Researcher: An arginine stands out among the loops of our target, a bacterial DUF3060 domain-containing protein, where acidic, aromatic and basic side chains of a 65-residue minibinder all meet it.

The target sequence is: MRTRTTSLIAAAALAASTLLMAPATTAQADERSCRSSLGAITVDNLRVPSGATCTLNGTRVKGTVVVAGGATLRATAVNVVGNVQAEGHRHVQLDRSTVGGSVQLKQGGTATLRSNRVTGDIQLFTNRGTETVSSNRVNGNLQCKENSPAPTGGSNVVQGNKEDQCKRL

The starting binder is: DDDREFFAVQARALRDRFGGESLDDALRRIRSSPSGSELFAAARRGDRNAENDLFALLWDELLRR

Modelled complex:
Amino acid sequence: MRTRTTSLIAAAALAASTLLMAPATTAQADERSCRSSLGAITVDNLRVPSGATCTLNGTRVKGTVVVAGGATLRATAVNVVGNVQAEGHRHVQLDRSTVGGSVQLKQGGTATLRSNRVTGDIQLFTNRGTETVSSNRVNGNLQCKENSPAPTGGSNVVQGNKEDQCKRL
Amino acid sequence: DDDREFFAVQARALRDRFGGESLDDALRRIRSSPSGSELFAAARRGDRNAENDLFALLWDELLRR
């Protein structure tokens, strides 16, 4: 097995005291633009530029993913330490992914959020287009306000509150 | 190197959110289970799907009452 597998063992061994020796958080300065596809690599921050389509498979993001106006994100099996933020977006698909912060989709189009684990909130505000929110586990709140049509889905496990349009999902 | 830094950032975030004792307990329970043990082995070999499954298990364990 390659030396990179040793790093995965460190993740698998998140009990490791070596992780307590982890240095400062200064590594989040850079932002990678994605207009195509990224596989199982690690990036600091990620931006899907206006009008672009970015496909992620197994990608690790140490910071935040930003989806610009008219842009599309299709993410499967990704691990985002920070937030996923979209405003004015065309489409956001997030499947079987882990988000350490919040998922914030505002004033955009369509979305599909399936089988994700989100430590913060899921927030769907003032979106215009079909939104499906299914089988997510959320430590914070699931908040859905002023979307047209109202989001659909179900089977979400939310430690905080299921609010407003998503009260019954 | 990037992988190591990623897991250090993630571990710090989890320790800040849930506490070090809770994280250590969750990891211990996952390691001692047959399915968790197999996922650890697969993730060590670079299986990114197994890695994601481990994070999902860890998240589930951290949110147990």

How do they fit together?

Modeller: Every structure and effect here comes from a computational model, plausible but untested by experiment. That arginine is target Arg60. Binder helices 1 and 4 lie across a surface running from it, past target Asn79 and Val81, to Arg117, Thr119 and Asn139. Each variant changes the current lead, the best binder so far.

Researcher: What does Leu27Phe+Arg44Lys+Asp60Asn do?

Modeller: The predicted effect is negative, and the binder has no reliable placement. Positions 27 and 44, in helices 2 and 3, start without steady target contacts. Binder Asp60, in helix 4, forms salt bridges with target Arg117 and Arg137, so losing its charge is a plausible cause.

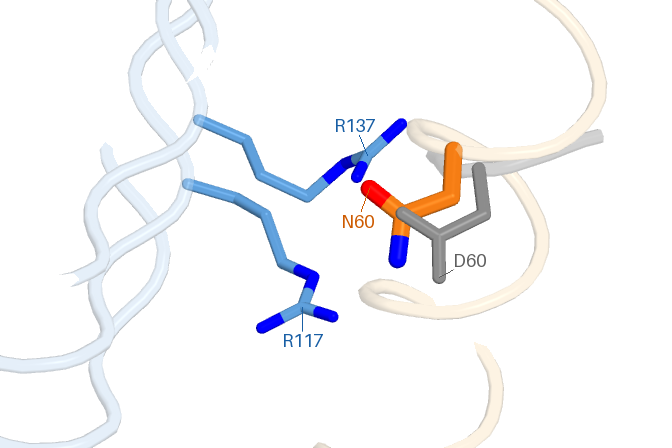
Asp60Asn overlaid on the earlier pose, with the old side chain gray, the new one orange, and target Arg117 and Arg137 blue. Throughout, dashed lines are the polar contacts of just the one model drawn; some don't hold up in repeat predictions, and the text doesn't count them.

Researcher: And Ala8Val+Phe40Trp+Asn49Tyr?

Modeller: This also has a negative predicted effect. The original residues, in helices 1, 3 and 4, make little or no target contact. All grow bulkier and the pose becomes uncertain, but the contacts don't explain why.

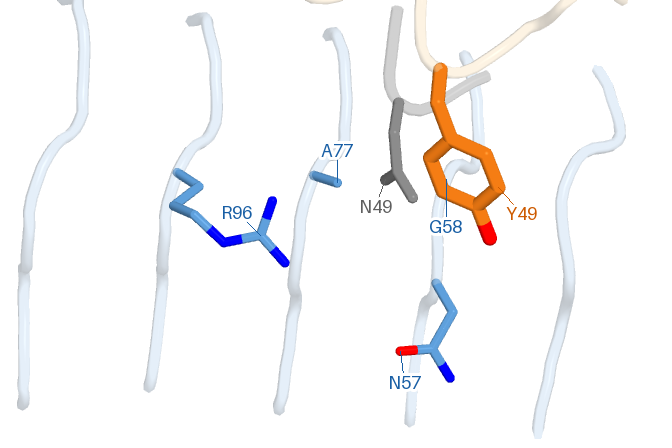
Asn49Tyr overlaid on the earlier pose, near target Asn57, Gly58, Ala77 and Arg96.

Researcher: What about Trp59Phe, in helix 4?

Modeller: The predicted effect is strongly positive, making this the current lead. Tryptophan rests against target Arg117 and hydrogen-bonds to Thr119. Phenylalanine cannot make that bond, but lies against both residues and Thr98, Val99 and Gly100. As the pose shifts, binder Arg17 gains a hydrogen bond to target Thr119, while binder Gln10 loses its bond to Asn79. The smaller ring probably seats better.

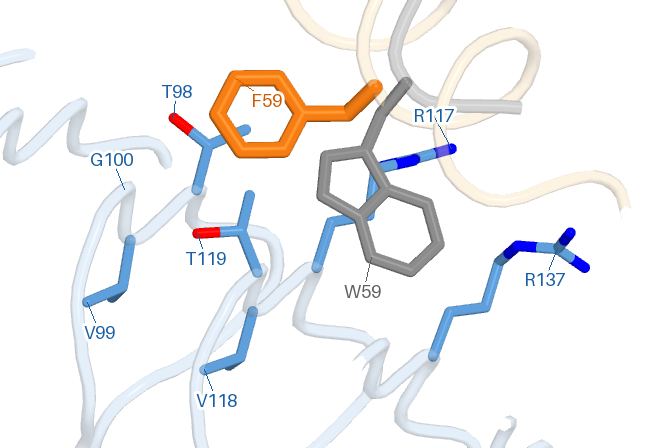
Trp59Phe among target Thr98, Gly100, Arg117 and Thr119.

Researcher: How does Arg48Ser+Arg65Met fare?

Modeller: Its predicted effect is strongly negative. Binder Arg48, in helix 4, contacts target Ala40 and Arg60 and hydrogen-bonds to the Ala40 backbone, whereas serine hardly reaches them. At the binder's tail, methionine largely gives up Arg65's contact with target Gln159. Either loss could matter.

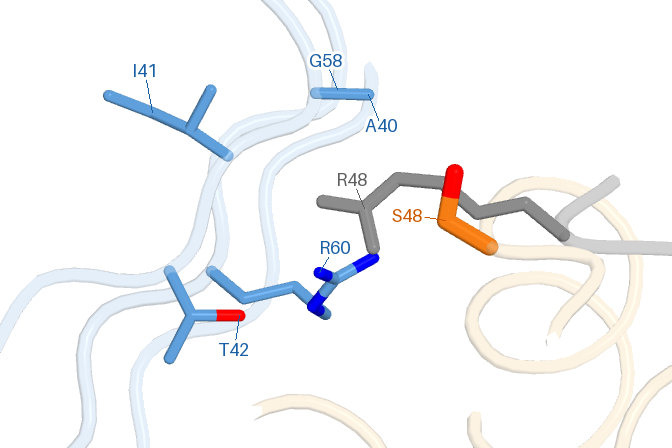
Arg48Ser beside target Ala40 and Arg60.

Researcher: And Leu63Glu, near the end of helix 4?

Modeller: The prediction is a large negative effect. Leucine lies against target Arg137 and Asn139, while glutamate contacts Asn139 and Gln159 but leaves Arg137. The pose moves, costing binder Phe59 its packing and Arg17 a hydrogen bond at target Thr119, which may contribute.

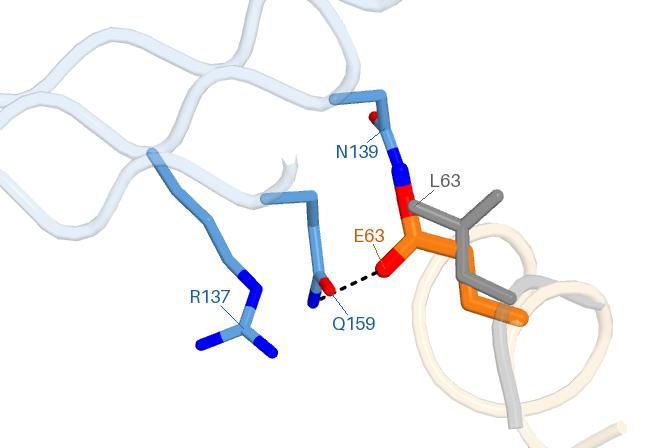
Leu63Glu near target Arg137, Asn139 and Gln159, with the old binder overlaid on the new pose.

Researcher: In helix 1, what does Phe6Tyr+Leu14Phe give?

Modeller: A strongly negative predicted effect, with no dependable pose. Binder Phe6 nestles among target Arg60, Val61, Lys62, Asn79 and Val81, while Leu14 just grazes target Thr119. The added hydroxyl or the new ring may crowd the interface.

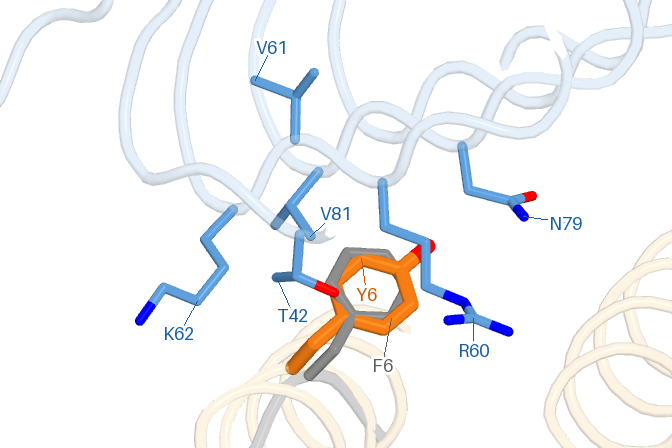
Phe6Tyr among target Arg60, Lys62, Asn79 and Val81.

Researcher: And Phe6Trp+Leu63Tyr?

Modeller: Again the predicted effect is strongly negative and the placement uncertain. Both changes enlarge side chains already lying against the target. Limited room at binder position 6 would fit this variant and the previous one, though neither isolates it.

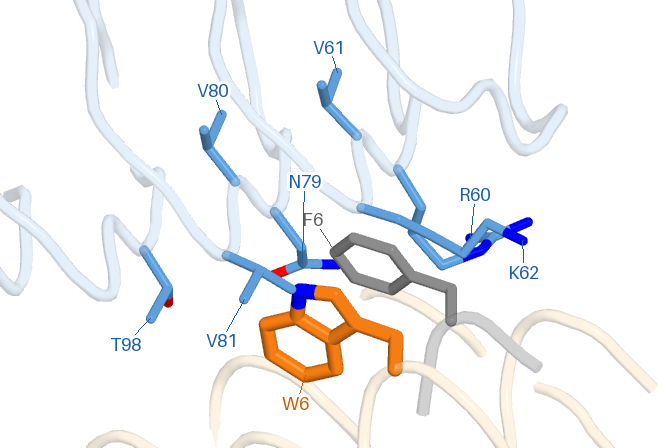
Phe6Trp beside target Arg60, Lys62 and Asn79.

Researcher: What happens with Val9Leu+Gln10Tyr, also in helix 1?

Modeller: The predicted effect is positive, and both join the current lead. Leucine keeps valine's contacts with target Lys62 and Val81, while tyrosine trades glutamine's Val81 contact for Thr98. In the shifted pose, binder Leu14 settles on target Thr119, and Phe59 exchanges target Thr98 for Val118 and Arg137. The larger side chains may cover this surface more fully.

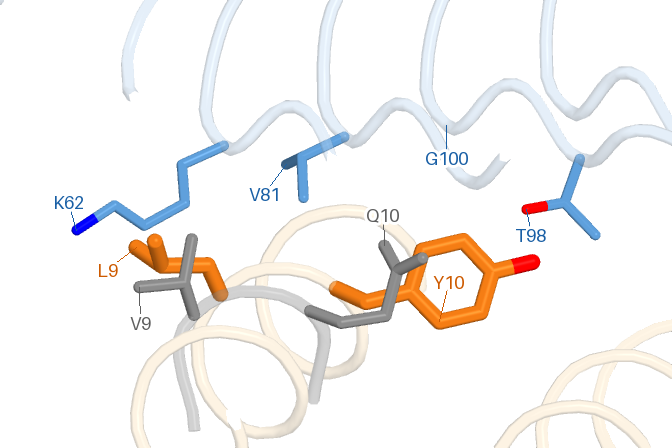
Val9Leu+Gln10Tyr with target Lys62, Val81, Thr98 and Gly100.

Researcher: What about Leu14Val+Arg48Ile?

Modeller: That pair is strongly negative in its predicted effect. Valine, shorter than leucine, nearly loses target Thr119. Isoleucine keeps target Ala40 but lacks arginine's Arg60 contact and hydrogen bond to the Gly58 backbone. Reach seems useful at one or both positions.

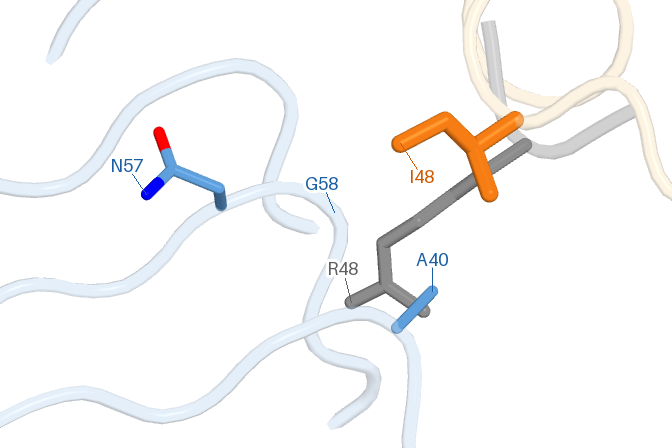
Arg48Ile near target Ala40 and Gly58, with the old binder overlaid on the new pose.

Researcher: And Phe18His+Phe55Thr, in helices 1 and 4?

Modeller: The effect is predicted to be negative. At position 18, histidine adds a hydrogen bond to target Asn139 but leaves Thr119. At 55, threonine touches target Thr98 instead of Arg60 and Asn79. The new bond may not repay the lost packing.

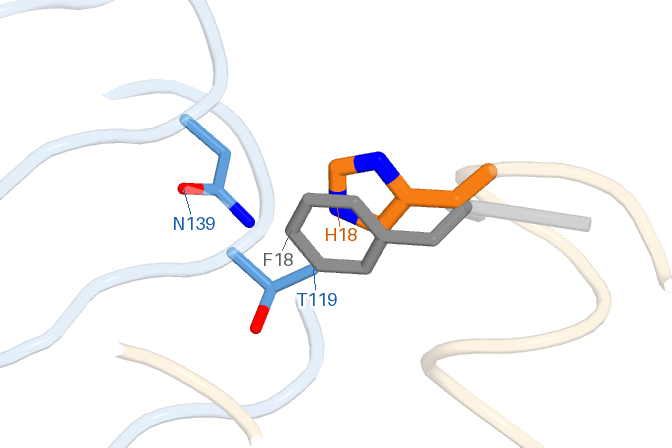
Phe18His beside target Thr119 and Asn139.

Researcher: How about Phe55Asn+Arg65Gln?

Modeller: The predicted effect is about neutral, so the current lead stays. Asparagine only brushes target Asn79, and position 65 has no steady contact before or after. The binder's Phe55 ring appears dispensable, which tentatively points to Phe18His in the previous result.

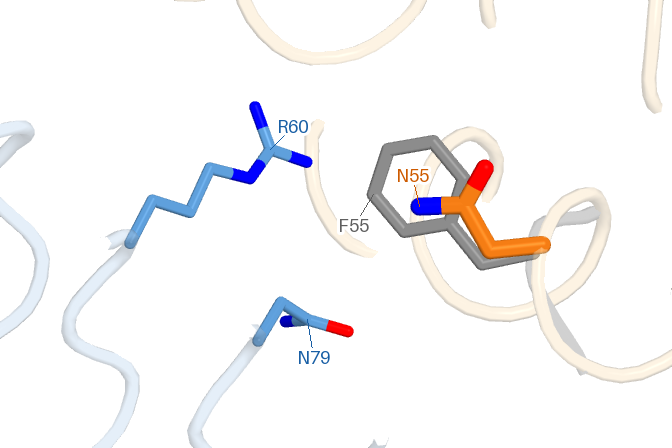
Phe55Asn beside target Arg60 and Asn79.

Researcher: What does Arg48Gln+Phe55Glu do?

Modeller: It has a large negative predicted effect, leaving no trustworthy pose. Glutamine may miss arginine's hydrogen bond to the target Gly58 backbone, and glutamate puts a charge where a ring lay against target Arg60 and Asn79. Their shares can't be separated.

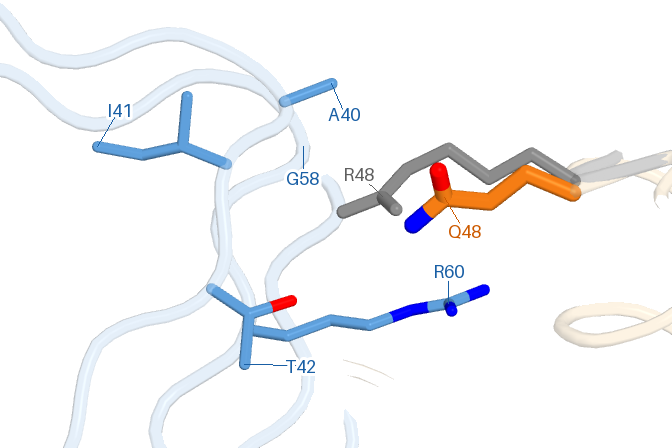
Arg48Gln overlaid on the earlier pose, near target Ala40, Gly58 and Arg60.

Researcher: And Asp3Glu+Phe18Glu+Ala56Tyr?

Modeller: The predicted effect is strongly negative. In helix 4, tyrosine keeps alanine's contact with target Arg117 and adds hydrogen bonds to the Arg96 and Ser115 backbones. But helix 1 loses salt bridges from positions 3 and 5 to target Arg60 and Lys62, and position 18 leaves Thr119. Those losses may outweigh the additions.

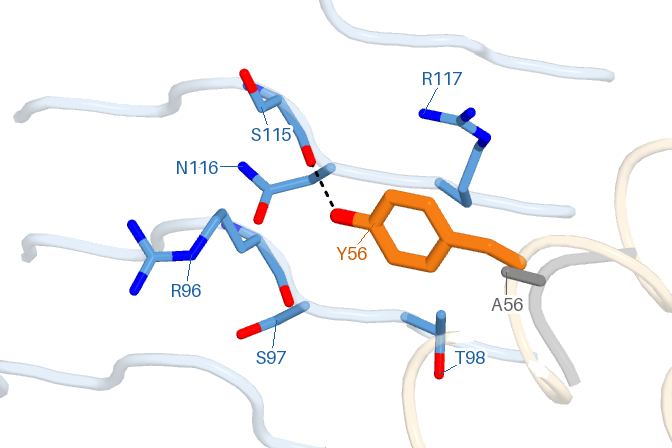
Ala56Tyr among target Arg96, Thr98, Ser115 and Arg117.

Researcher: What comes of Ala13Tyr+Asn52Gln+Asp60Gln?

Modeller: A strongly negative effect is predicted, with the pose unresolved. In the current lead, binder Asn52 hydrogen-bonds to target Arg60 and Asn79, and binder Asp60 pairs with target Arg117. Disturbing either could hurt, as could a bulky ring at helix 1 position 13, beside target Val81 and Gly100.

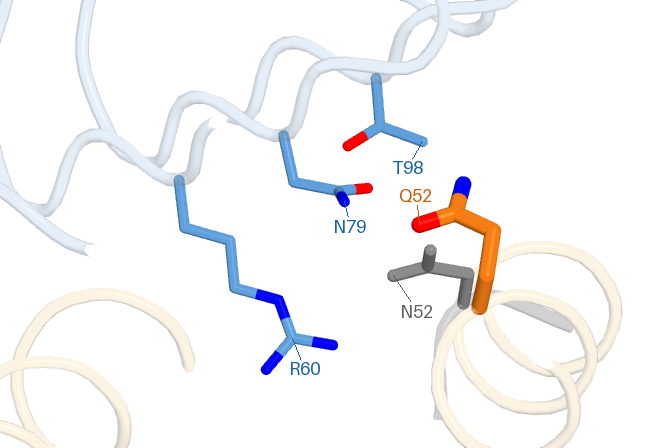
Asn52Gln overlaid on the earlier pose, near target Arg60, Asn79 and Thr98.

Researcher: And Phe6His+Asp16Glu, in helix 1?

Modeller: Here the predicted effect is positive, and both changes carry forward. Histidine keeps phenylalanine's packing against target Arg60, Val61 and Lys62 and adds a hydrogen bond to Asn79. A compact polar ring plausibly suits this partly polar patch. Position 16 makes no steady contact either way, though it may still contribute.

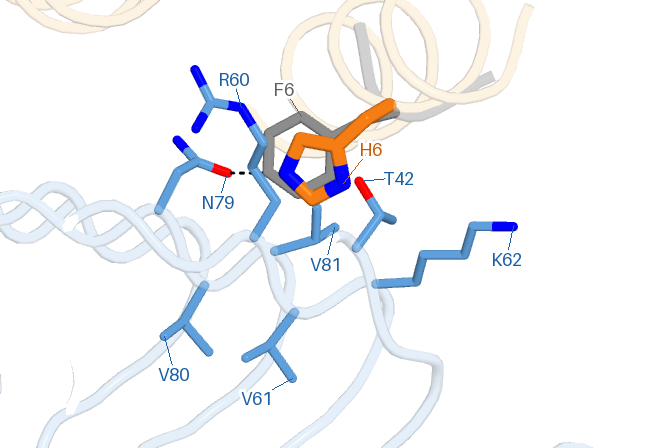
Phe6His among target Arg60, Val61, Lys62 and Asn79.

Researcher: How does Asp3Ala+Ala13Arg+Leu63Glu fare?

Modeller: Its predicted effect is positive, and it becomes the current lead. Position 3 stays marginal. Where alanine only skims target Val81, Arg13 lies against it and hydrogen-bonds to the Gly100 backbone. Binder Glu63 gives up leucine's contact with target Arg137 but hydrogen-bonds to Asn139, as binder Arg17 now does. Leu63Glu alone is strongly negative in an earlier lead, so either its setting matters or its companions outweigh a cost.

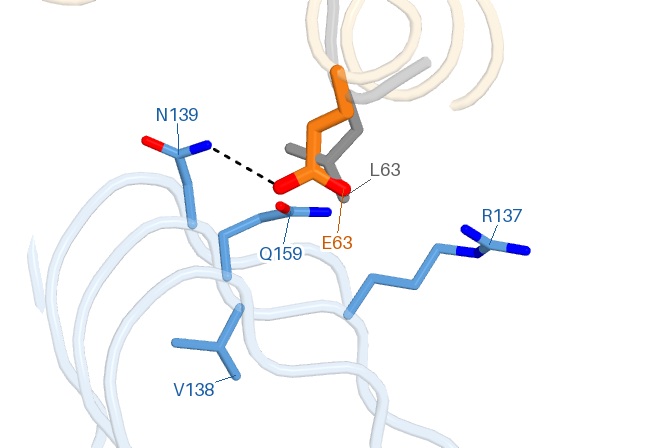
Leu63Glu beside target Arg137, Asn139 and Gln159.

Researcher: What about Ala3Tyr+Asn52Trp+Glu63Tyr?

Modeller: The predicted effect is large and negative. Binder Tyr3 finds no steady partner. Tryptophan keeps asparagine's contact with target Ala77 but loses its bond to the Arg96 backbone. Binder Tyr63 swaps the hydrogen bond to target Asn139 for backbone bonds at Val138 and Val157, and binder His6 leaves target Lys62. These mixed exchanges don't clearly explain the drop.

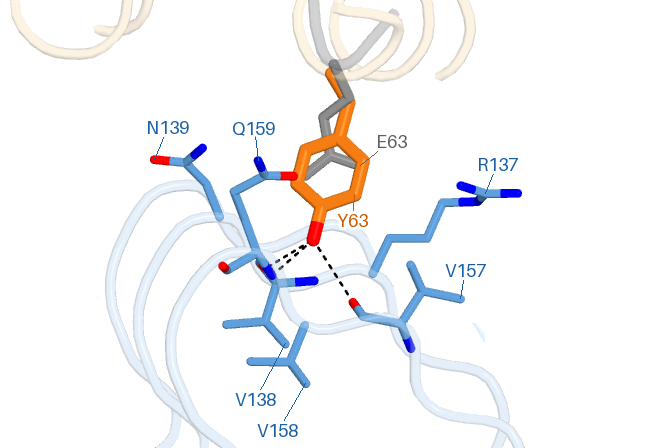
Glu63Tyr near target Val138, Asn139 and Val157, with the old binder overlaid on the new pose.

Researcher: And Ala3Gly+Tyr10Ser?

Modeller: The predicted effect is strongly negative. Serine hydrogen-bonds to target Asn79 but loses tyrosine's packing there and on Thr98, and binder Leu14 comes off target Thr119. Glycine, like alanine, scarcely meets the target, but may loosen helix 1.

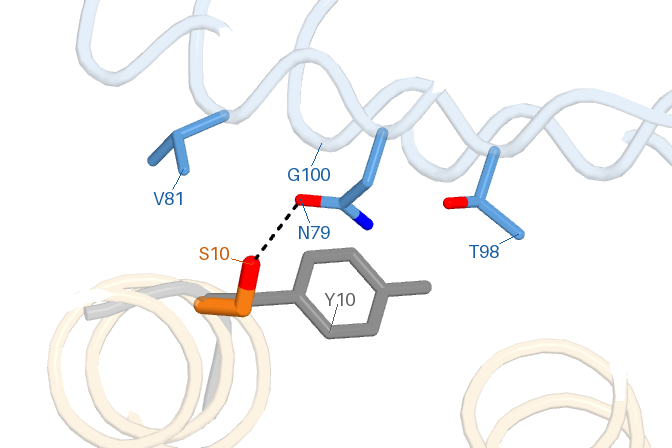
Tyr10Ser beside target Asn79 and Thr98.

Researcher: Which design is best overall?

Modeller: The one carrying Asp3Ala+Phe6His+Val9Leu+Gln10Tyr+Ala13Arg+Asp16Glu+Trp59Phe+Leu63Glu. Against the start, the predicted effect is strongly positive, and the interface is modelled with confidence.

Its sequence is: DDAREHFALYARRLRERFGGESLDDALRRIRSSPSGSELFAAARRGDRNAENDLFALLFDELERR

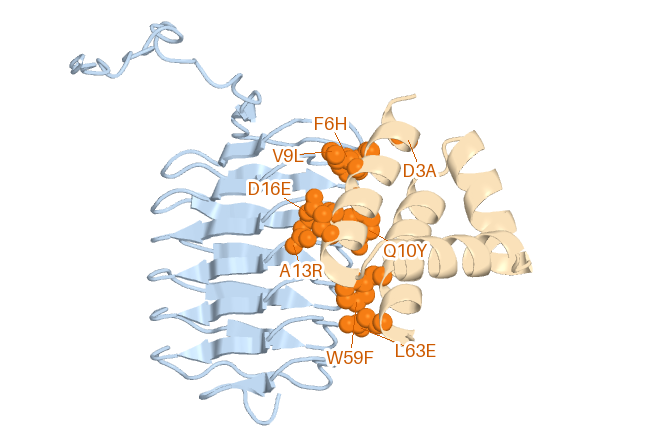
The final complex, with the target pale blue, the binder pale orange and side chains that differ from the start as orange spheres.

Researcher: So what does this target want from a binder?

Modeller: The predictions favor well-fitted rings on helices 1 and 4. The clearest case is phenylalanine over tryptophan at binder position 59, against target Arg117 and Thr119. Other preferences are inferred from combined changes: histidine at 6 bonding to target Asn79, tyrosine at 10 covering Thr98, leucines at 9 and 14 reaching Lys62 and Thr119, and phenylalanine at 18 beside Asn139.

Around these, they favor binder Arg13 and Arg48 reaching the target's backbone, even with Arg48 near the like charge of target Arg60, and an acid at binder position 60 facing target Arg117 and Arg137. Position 55 tolerates asparagine, while glutamate at 63 is favored only in combination. They disfavor larger rings at 6, shorter side chains at 48, serine at 10, neutral amides at 60, and bulky additions whose new contacts come at the expense of existing ones.